# Reading the interface between a minibinder and a CopZ metallochaperone

The target is a CopZ family metallochaperone from Lamprocystis, or possibly one domain of it. Proteins of this family typically carry copper within cells.

Target sequence: MSIELKVTGMTCQHCARAVSRALASVPGVEGAAVKLETGMALIEGQVPAEPLIRAVVDAGYQAELFVPD

Starting binder, 86 residues: SKRALKRVERLRKKMFKLYKKAIDLAEEGSKKARKELKKLKKTFLREFSNLKKVIKKLPPKARRKMNRKANIMFQAAMLQFDEDDD

Backbone model:
Amino acid sequence: MSIELKVTGMTCQHCARAVSRALASVPGVEGAAVKLETGMALIEGQVPAEPLIRAVVDAGYQAELFVPD
Amino acid sequence: SKRALKRVERLRKKMFKLYKKAIDLAEEGSKKARKELKKLKKTFLREFSNLKKVIKKLPPKARRKMNRKANIMFQAAMLQFDEDDD
């Protein structure tokens, strides 16, 4: 099960790594990968979007749920 | 098939483990860590090739979805590997 988020506010690889670590720390997350250039994040695990978004905001960035067609 | 989807999921989990290790090594930044990153990149690319092969066995809708997810992870990982070393 995976969720995708659109993350904004990242300016460098350190920002992307910080977001990835913040997402990975949410209970139930099995992995998190963040692509700096697009702001797309892939989160593996059975986890609601709300705690994931909160974790990104707490790290100092912005996130919203990405719903693909 | 459900067998192929399970294999995609297992390969993705393995690749997330490799990605996490890549982040740790990239942040360390030592000469030893950069050598380990080069080895990790080779392993990651091999596993990614395996993942793409299994994704091709999926029905078209599932294949498109899994390719998009795989692409995000691949590109995120390449940023960790692609520092020039001389």
């Amino acid at each position: 099960m995976s969720i995708e988020l659109k993350v904004t506010g990242m300016t460098c690889q350190h920002c992307a790594r910080a977001v990835s670590r913040a997402l990975a720390s949410v209970p139930g997350v099995e992995g998190a990968a963040v692509k700096l250039e697009t702001g797309m994040a892939l989160i593996e695990g059975q986890v609601p979007a709300e705690p994931l978004i909160r974790a990104v905001v707490d790290a100092g960035y912005q996130a919203e749920l990405f719903v693909p067609d | 098939s459900k067998r192929a989807l399970k294999r995609v999921e297992r390969l993705r989990k393995k690749m997330f483990k490799l990605y996490k290790k890549a982040i740790d090594l990239a942040e360390e930044g030592s000469k030893k860590a950069r050598k380990e990153l080069k080895k990790l990149k080779k392993t990651f690319l091999r596993e990614f090739s395996n993942l793409k092969k299994v994704i091709k066995k999926l029905p078209p809708k599932a294949r498109r979805k899994m390719n998009r997810k795989a692409n995000i992870m691949f590109q995120a990982a390449m940023l960790q590997f692609d520092e020039d070393d001389d």

The site spans a face of the target's strands, including G31 to K35, M40, L42 and E44, and a neighboring helix bearing Q13, R17 and R21. The binder meets it with helices 1 and 3. Nothing here is measured: every structure is computed, and every binding outcome is inferred from those structures.

Each variant adds binder mutations to the template, the best design so far. Mutations are carried forward only when the variant becomes the template.

## Variant 1

How does binding shift, if at all, with R to Q at position 12 and L to Y at position 79?

It is not predicted to shift appreciably. Binder Q12 gives up arginine's salt bridge to target E44, while Y79 keeps leucine's contact with target Q13 and adds a hydrogen bond to target E37. Loss and gain may cancel, and the template stays.

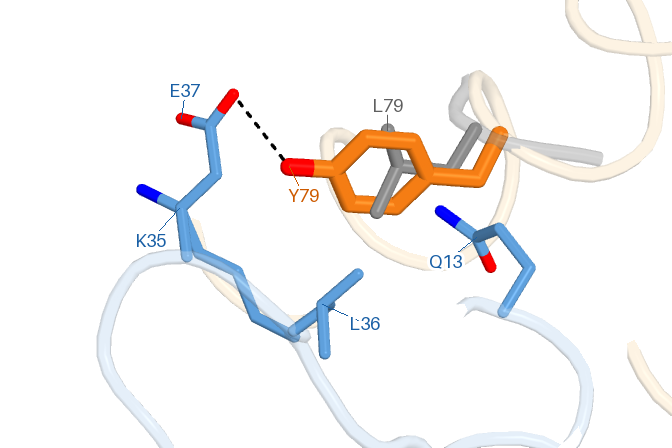
L to Y at position 79 near target Q13 and E37, with the old side chain gray, the new one orange and target residues blue. Each close-up shows one of several predicted models, with close polar atoms joined by dashes; some don't hold up in repeat predictions, and the text doesn't count them.

## Variant 2

Is binding tighter or looser with Y to R at position 19, I to L at 23, R to K at 68 and A to M at 76?

Far looser, by prediction, with no reliable docking. In the template, binder Y19 and A76 lie against target A33, I23 meets target R17, and R68 pairs with target E4. A charge at 19 or extra bulk at 76 may suit that alanine surface poorly.

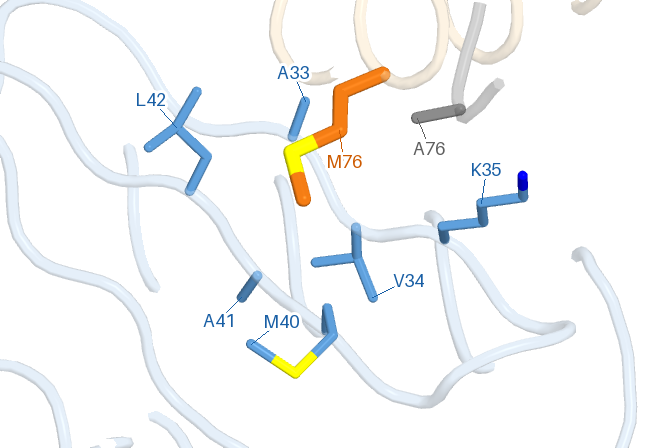
A to M at position 76, near target A33, V34 and K35.

## Variant 3

Would you keep or drop E to V at position 9, F to L at 16, Y to R at 19 and I to L at 23?

Drop them; predicted binding suffers badly, and the binder's placement is uncertain. Binder E9 only grazes the target, but F16 and Y19 cover the patch around target A32 and A33. The mutations at 19 and 23 recur from variant 2, making them suspects, though neither is isolated.

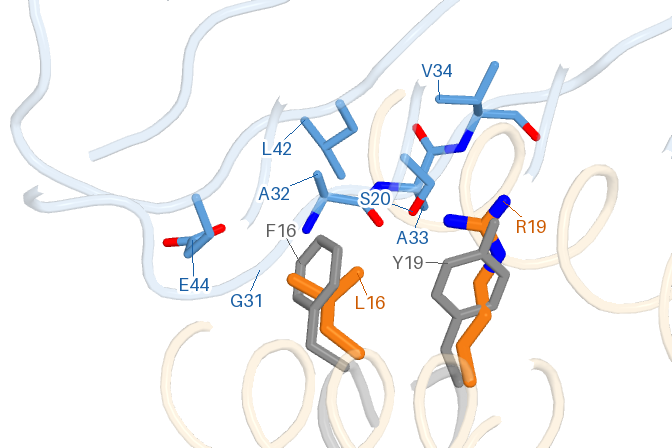
F to L at position 16 and Y to R at 19, overlaid on the template's pose near target G31 to V34.

## Variant 4

Is F to M at position 16, with Q to D at 75, a downgrade?

No, it is a predicted upgrade and becomes the template. Binder M16 covers the same target residues as phenylalanine: G31, A32, A33, L42 and E44. Binder D75 turns a hydrogen bond with target K35 into a salt bridge. Charge pairing is a plausible reason, although a flexible methionine may also fit better.

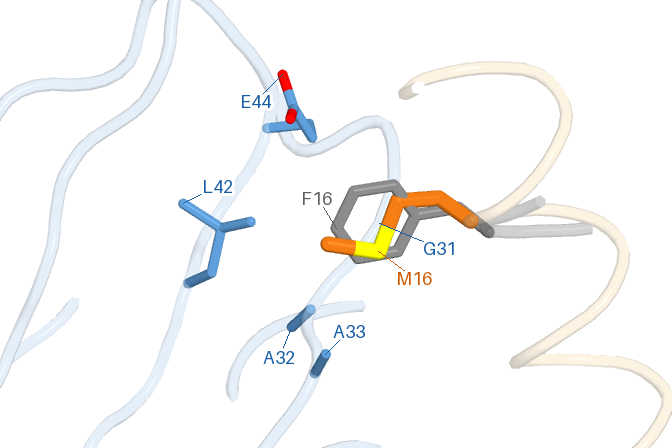
F to M at position 16, beside target G31, A32, A33, L42 and E44.

## Variant 5

Are Q to H at position 80 and E to Y at 83 likely to strengthen binding?

No, they are predicted to be about neutral, so the template stands. Binder Q80 and E83 hold target R17 through a hydrogen bond and a salt bridge. In a changed pose, H80 rests against R17 and hydrogen-bonds to target S20, perhaps compensating for Y83, which hardly reaches R17.

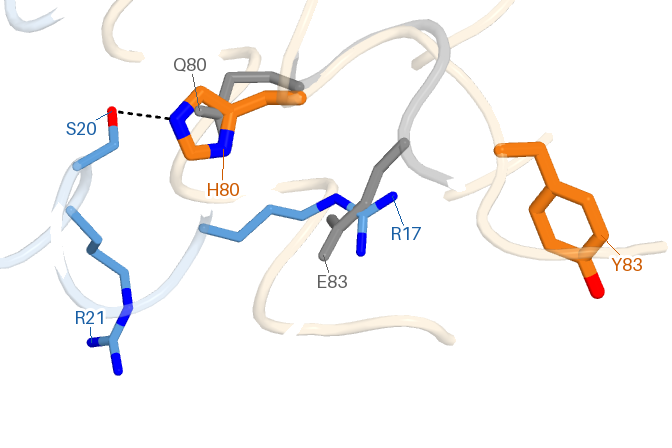
Q to H at position 80 and E to Y at 83 near target R17 and S20, with the old binder overlaid on the new pose.

## Variant 6

How does affinity compare after I to A at position 23, A to V at 26, E to K at 27 and E to Q at 83?

Predicted affinity falls short of the template's. Binder positions 23, 26 and 27 lose touch with target R17, and Q83 cannot keep glutamate's salt bridge to it. Both salt bridges to target R21 disappear too. Lysine at 27 may be repelled by these arginines.

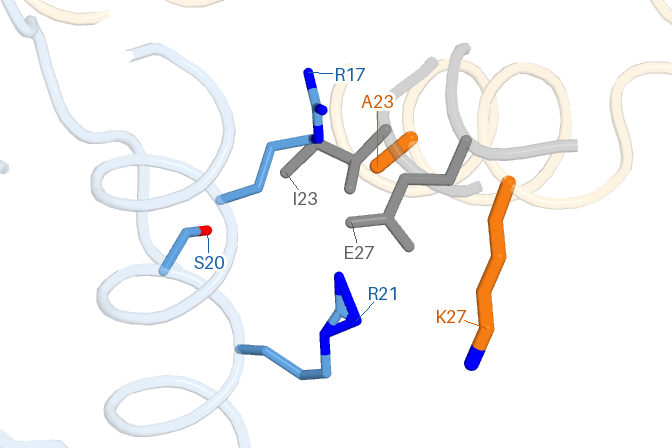
E to K at position 27 and I to A at 23, near target R17 and R21.

## Variant 7

Which way does binding move with M to Q at position 73 and E to G at 83?

Downward, in the prediction, and the pose changes. Binder M73 sits on target A33, whereas polar Q73 only brushes target E30. G83 loses the salt bridge to target R17. Since variant 5 tolerates losing that bridge, the lost nonpolar contact or glycine's tendency to loosen helices may matter more.

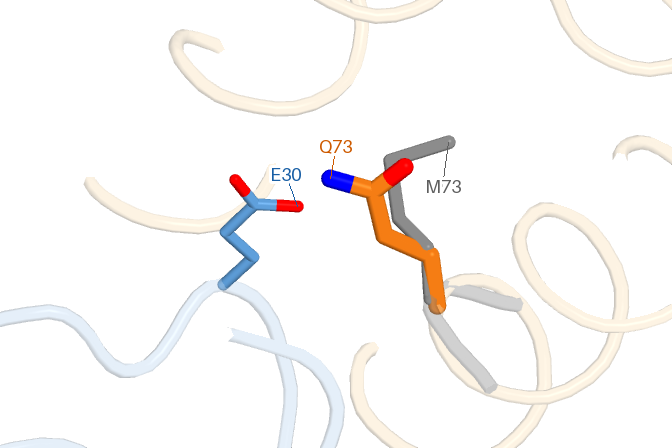
M to Q at position 73 near target E30, with the old binder overlaid on the new pose.

## Variant 8

Do D to Q at position 24 and R to L at 68 make a tighter or a looser binder?

A looser one, as modelled, in a different pose. Binder D24 pairs with target R21, while R68 pairs with target E4 and lies against target F66 and P68. Neither neutral replacement holds a lasting contact, so the two lost charge pairs are a likely cause.

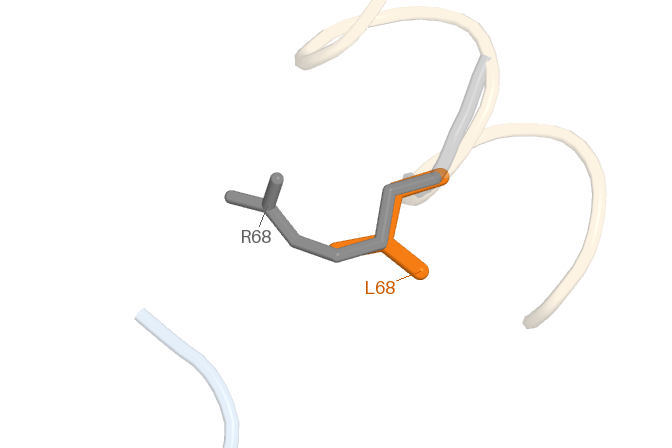
R to L at position 68, with the old binder overlaid on the new pose and no target residue near enough to draw.

## Variant 9

Should we keep E to R at position 9, R to I at 12, D to Q at 24 and E to K at 27?

No; expected binding drops steeply, and no dependable pose emerges. Isoleucine cannot reproduce binder R12's polar bonds to target S2 and E44, and both acids facing target R21 are gone. Helix 1 may thus lose its charge pairing at both ends.

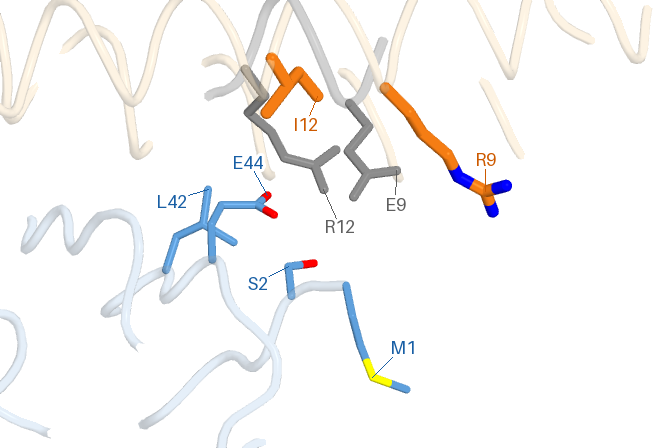
R to I at position 12 and E to R at 9, near target M1, S2, L42 and E44.

## Variant 10

Is it a step down to combine E to F at position 9, E to Q at 27, I to W at 72 and E to I at 83?

Yes, a large predicted one, without a trustworthy pose. Binder I72 nestles against target E4, M40 and L42, where tryptophan may be too bulky. The acids facing target R17 and R21 from positions 27 and 83 also go, so the cause is unresolved.

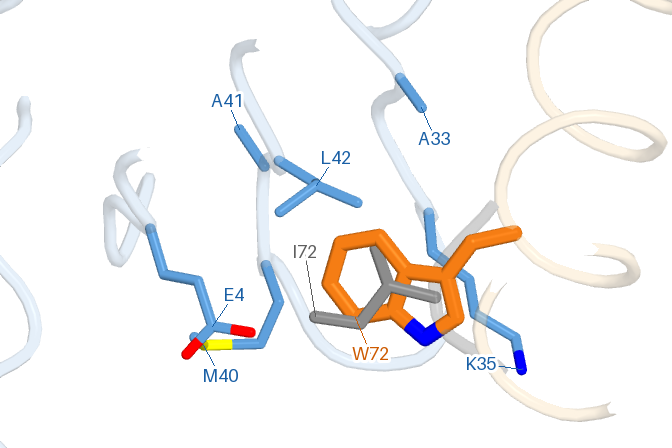
I to W at position 72, near target E4, M40 and L42.

## Variant 11

Are M to L at position 16, Y to F at 19, K to R at 20 and M to L at 73 likely to strengthen binding?

Yes, the prediction improves, and this becomes the template. Binder F19 stays on target A32 and A33 without tyrosine's hydrogen bond to the target V34 backbone. L16 and L73 touch less than the methionines, and R20, like the lysine, has no stable partner. Binder K13 and I23 gain some packing, but the contacts do not clearly explain the improvement.

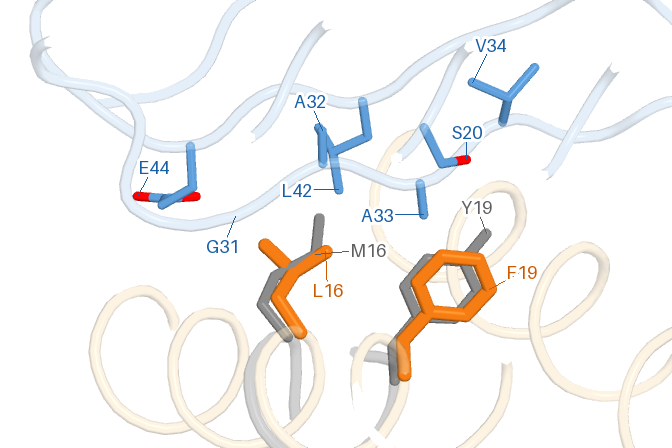
M to L at position 16 and Y to F at 19, near target G31, A32, A33 and E44.

## Variant 12

How does a variant with K to L at position 13 and E to N at 27 compare in affinity?

It falls far below the template in prediction. Binder L13 still touches target E30 but loses lysine's salt bridge to it and the contact with target E44. N27 gives up the bridge to target R21. A regained bridge between binder E83 and target R17 apparently does not compensate.

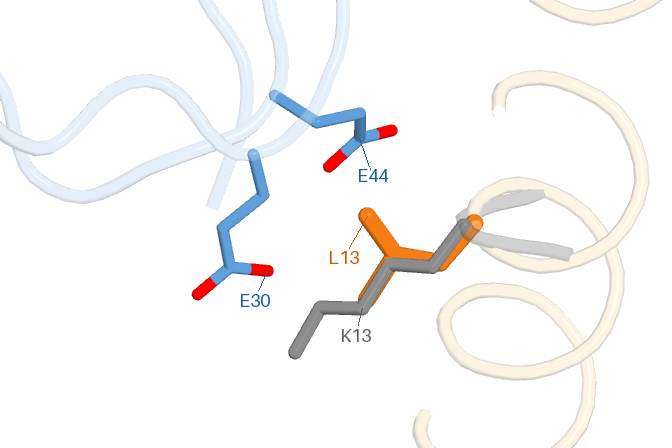
K to L at position 13, near target E30 and E44.

## Variant 13

How does binding respond to L to M at position 16, E to Q at 27, K to D at 65 and D to N at 82?

Predicted binding shifts upward, giving a new template. Binder M16 recovers target A33 and L42, which leucine misses, and this fuller coverage may help. D65 just grazes target P68, and N82 has no steady partner. Q27 loses the bridge to target R21, and binder K13 loses its bridge to target E30, so those losses alone seem not to explain variant 12.

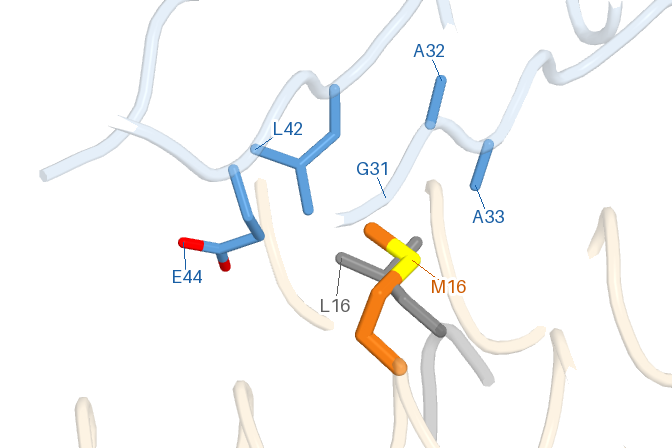
L to M at position 16, beside target G31, A32, A33, L42 and E44.

## Variant 14

Is the binder tighter or looser with R to H at position 12, R to Y at 68, I to M at 72 and D to Y at 75?

It is predicted to be much looser, with no credible pose. Binder R12, R68 and D75 form salt bridges to target E44, E4 and K35, respectively. Removing all three while reshaping I72's contact with target M40 and L42 probably leaves too little to orient the binder.

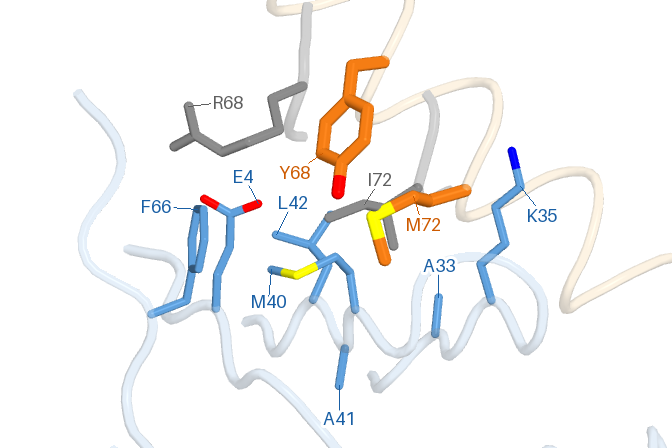
I to M at position 72 and R to Y at 68, near target E4, M40, L42 and F66.

## Variant 15

Are K to E at position 13, M to A at 16, R to K at 20 and L to F at 73 worth keeping?

No; modelled binding suffers greatly, and the docking is unreliable. Alanine is probably too short to cover binder M16's patch, and E13 puts an acid near target E30 and E44. The template's R20 touches target E30 and its L73 grazes target A33 and L42, so those mutations may contribute.

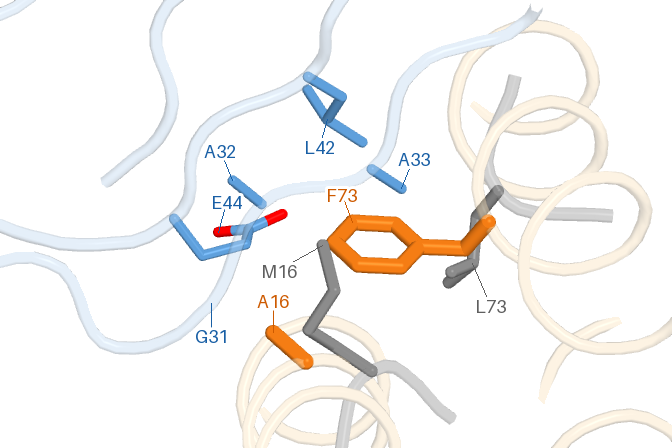
M to A at position 16 and L to F at 73, near target A33, L42 and E44.

## Variant 16

Do F to Y at position 19, K to L at 57, L to M at 73 and D to Q at 75 amount to a downgrade?

Yes, a severe predicted one, in an altered pose. Binder Y19 moves from phenylalanine's place on target A33 toward target E30 and G31, and Q75 loses the salt bridge to target K35. M73 hardly touches the target, and position 57 stays clear. Three mutations restore starting residues, suggesting that at least one of their earlier replacements matters.

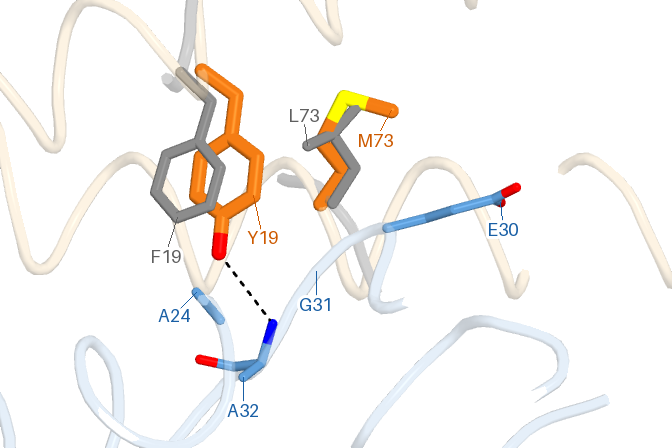
F to Y at position 19 and L to M at 73 near target E30, G31 and A32, with the old binder overlaid on the new pose.

## Variant 17

Would K to N at position 57 and R to Q at 64 strengthen binding?

Probably not; the prediction is about level, and the template remains. Neither binder position has a lasting target contact before or after, which fits the neutral result. Binder K13 regains its salt bridge to target E30 without evident benefit.

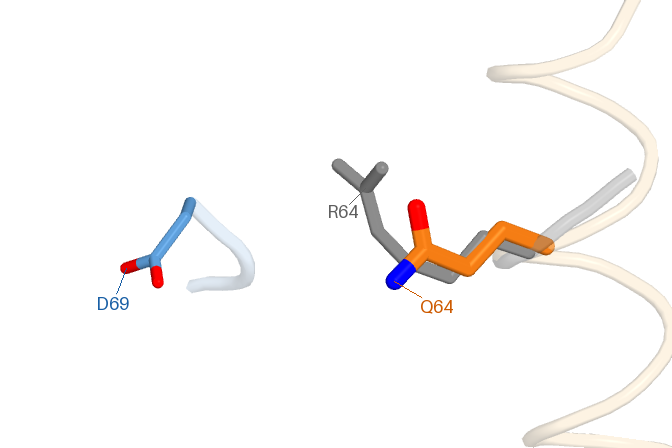
R to Q at position 64, near target D69.

## Variant 18

Where does affinity stand with R to N at position 68, I to M at 72, L to I at 73 and L to F at 79?

Far below the template's, by computation. Binder N68 loses arginine's hold on target E4 and F66. M72 keeps target M40 and L42 but loses E4 and A41. I73 settles on target L42, and F79 retains target Q13. Binder K69 also leaves target E4, so losing the grip around that acid is a plausible cause.

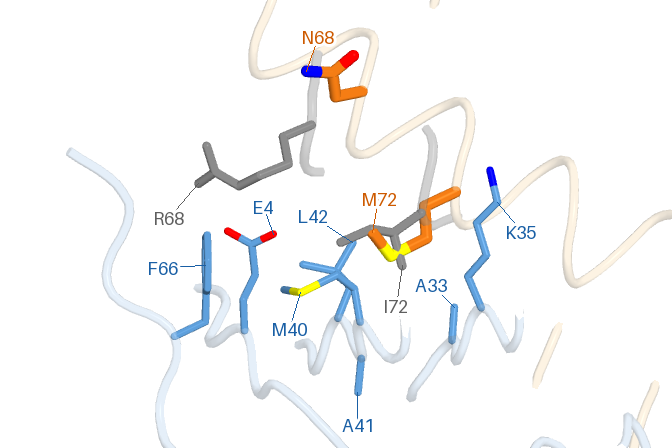
I to M at position 72 and R to N at 68, near target E4, M40, L42 and F66.

## What the target wants from a binder

The best design is variant 13, which builds on variants 4 and 11. It has a confidently modelled interface and is predicted to bind far better than the starting binder.

Final sequence: SKRALKRVERLRKKMMKLFRKAIDLAQEGSKKARKELKKLKKTFLREFSNLKKVIKKLPPKARRDMNRKANILFDAAMLQFNEDDD

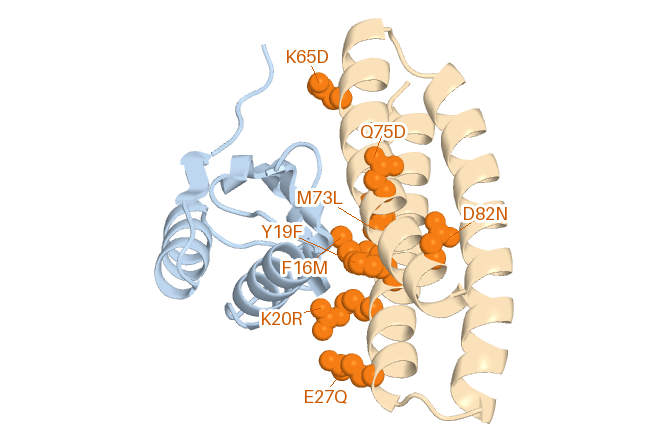
The whole final complex, with the target pale blue, the binder pale orange and side chains that differ from the start as orange spheres.

The predictions favor a nonpolar center on the target's strands: binder M16 across target G31 to A33, L42 and E44, F19 and a small A76 on target A33, and I72 on target M40 to L42. Leucine at 73 accompanies them.

Around that center, they favor complementary charges: binder R68 for target E4, D75 for target K35 and R12 for target E44. Binder K69 and R12 hydrogen-bond to target S2. At the edge, binder L79 meets target Q13 and E83 pairs with target R17, though these positions look more tolerant, and the final design manages without a salt bridge to target R21.

The predictions disfavor variants with alanine at 16, arginine at 19, lysine at 27, or any tested replacement of I72 or R68. Every mutation comes with others, so these preferences are inferences from combinations.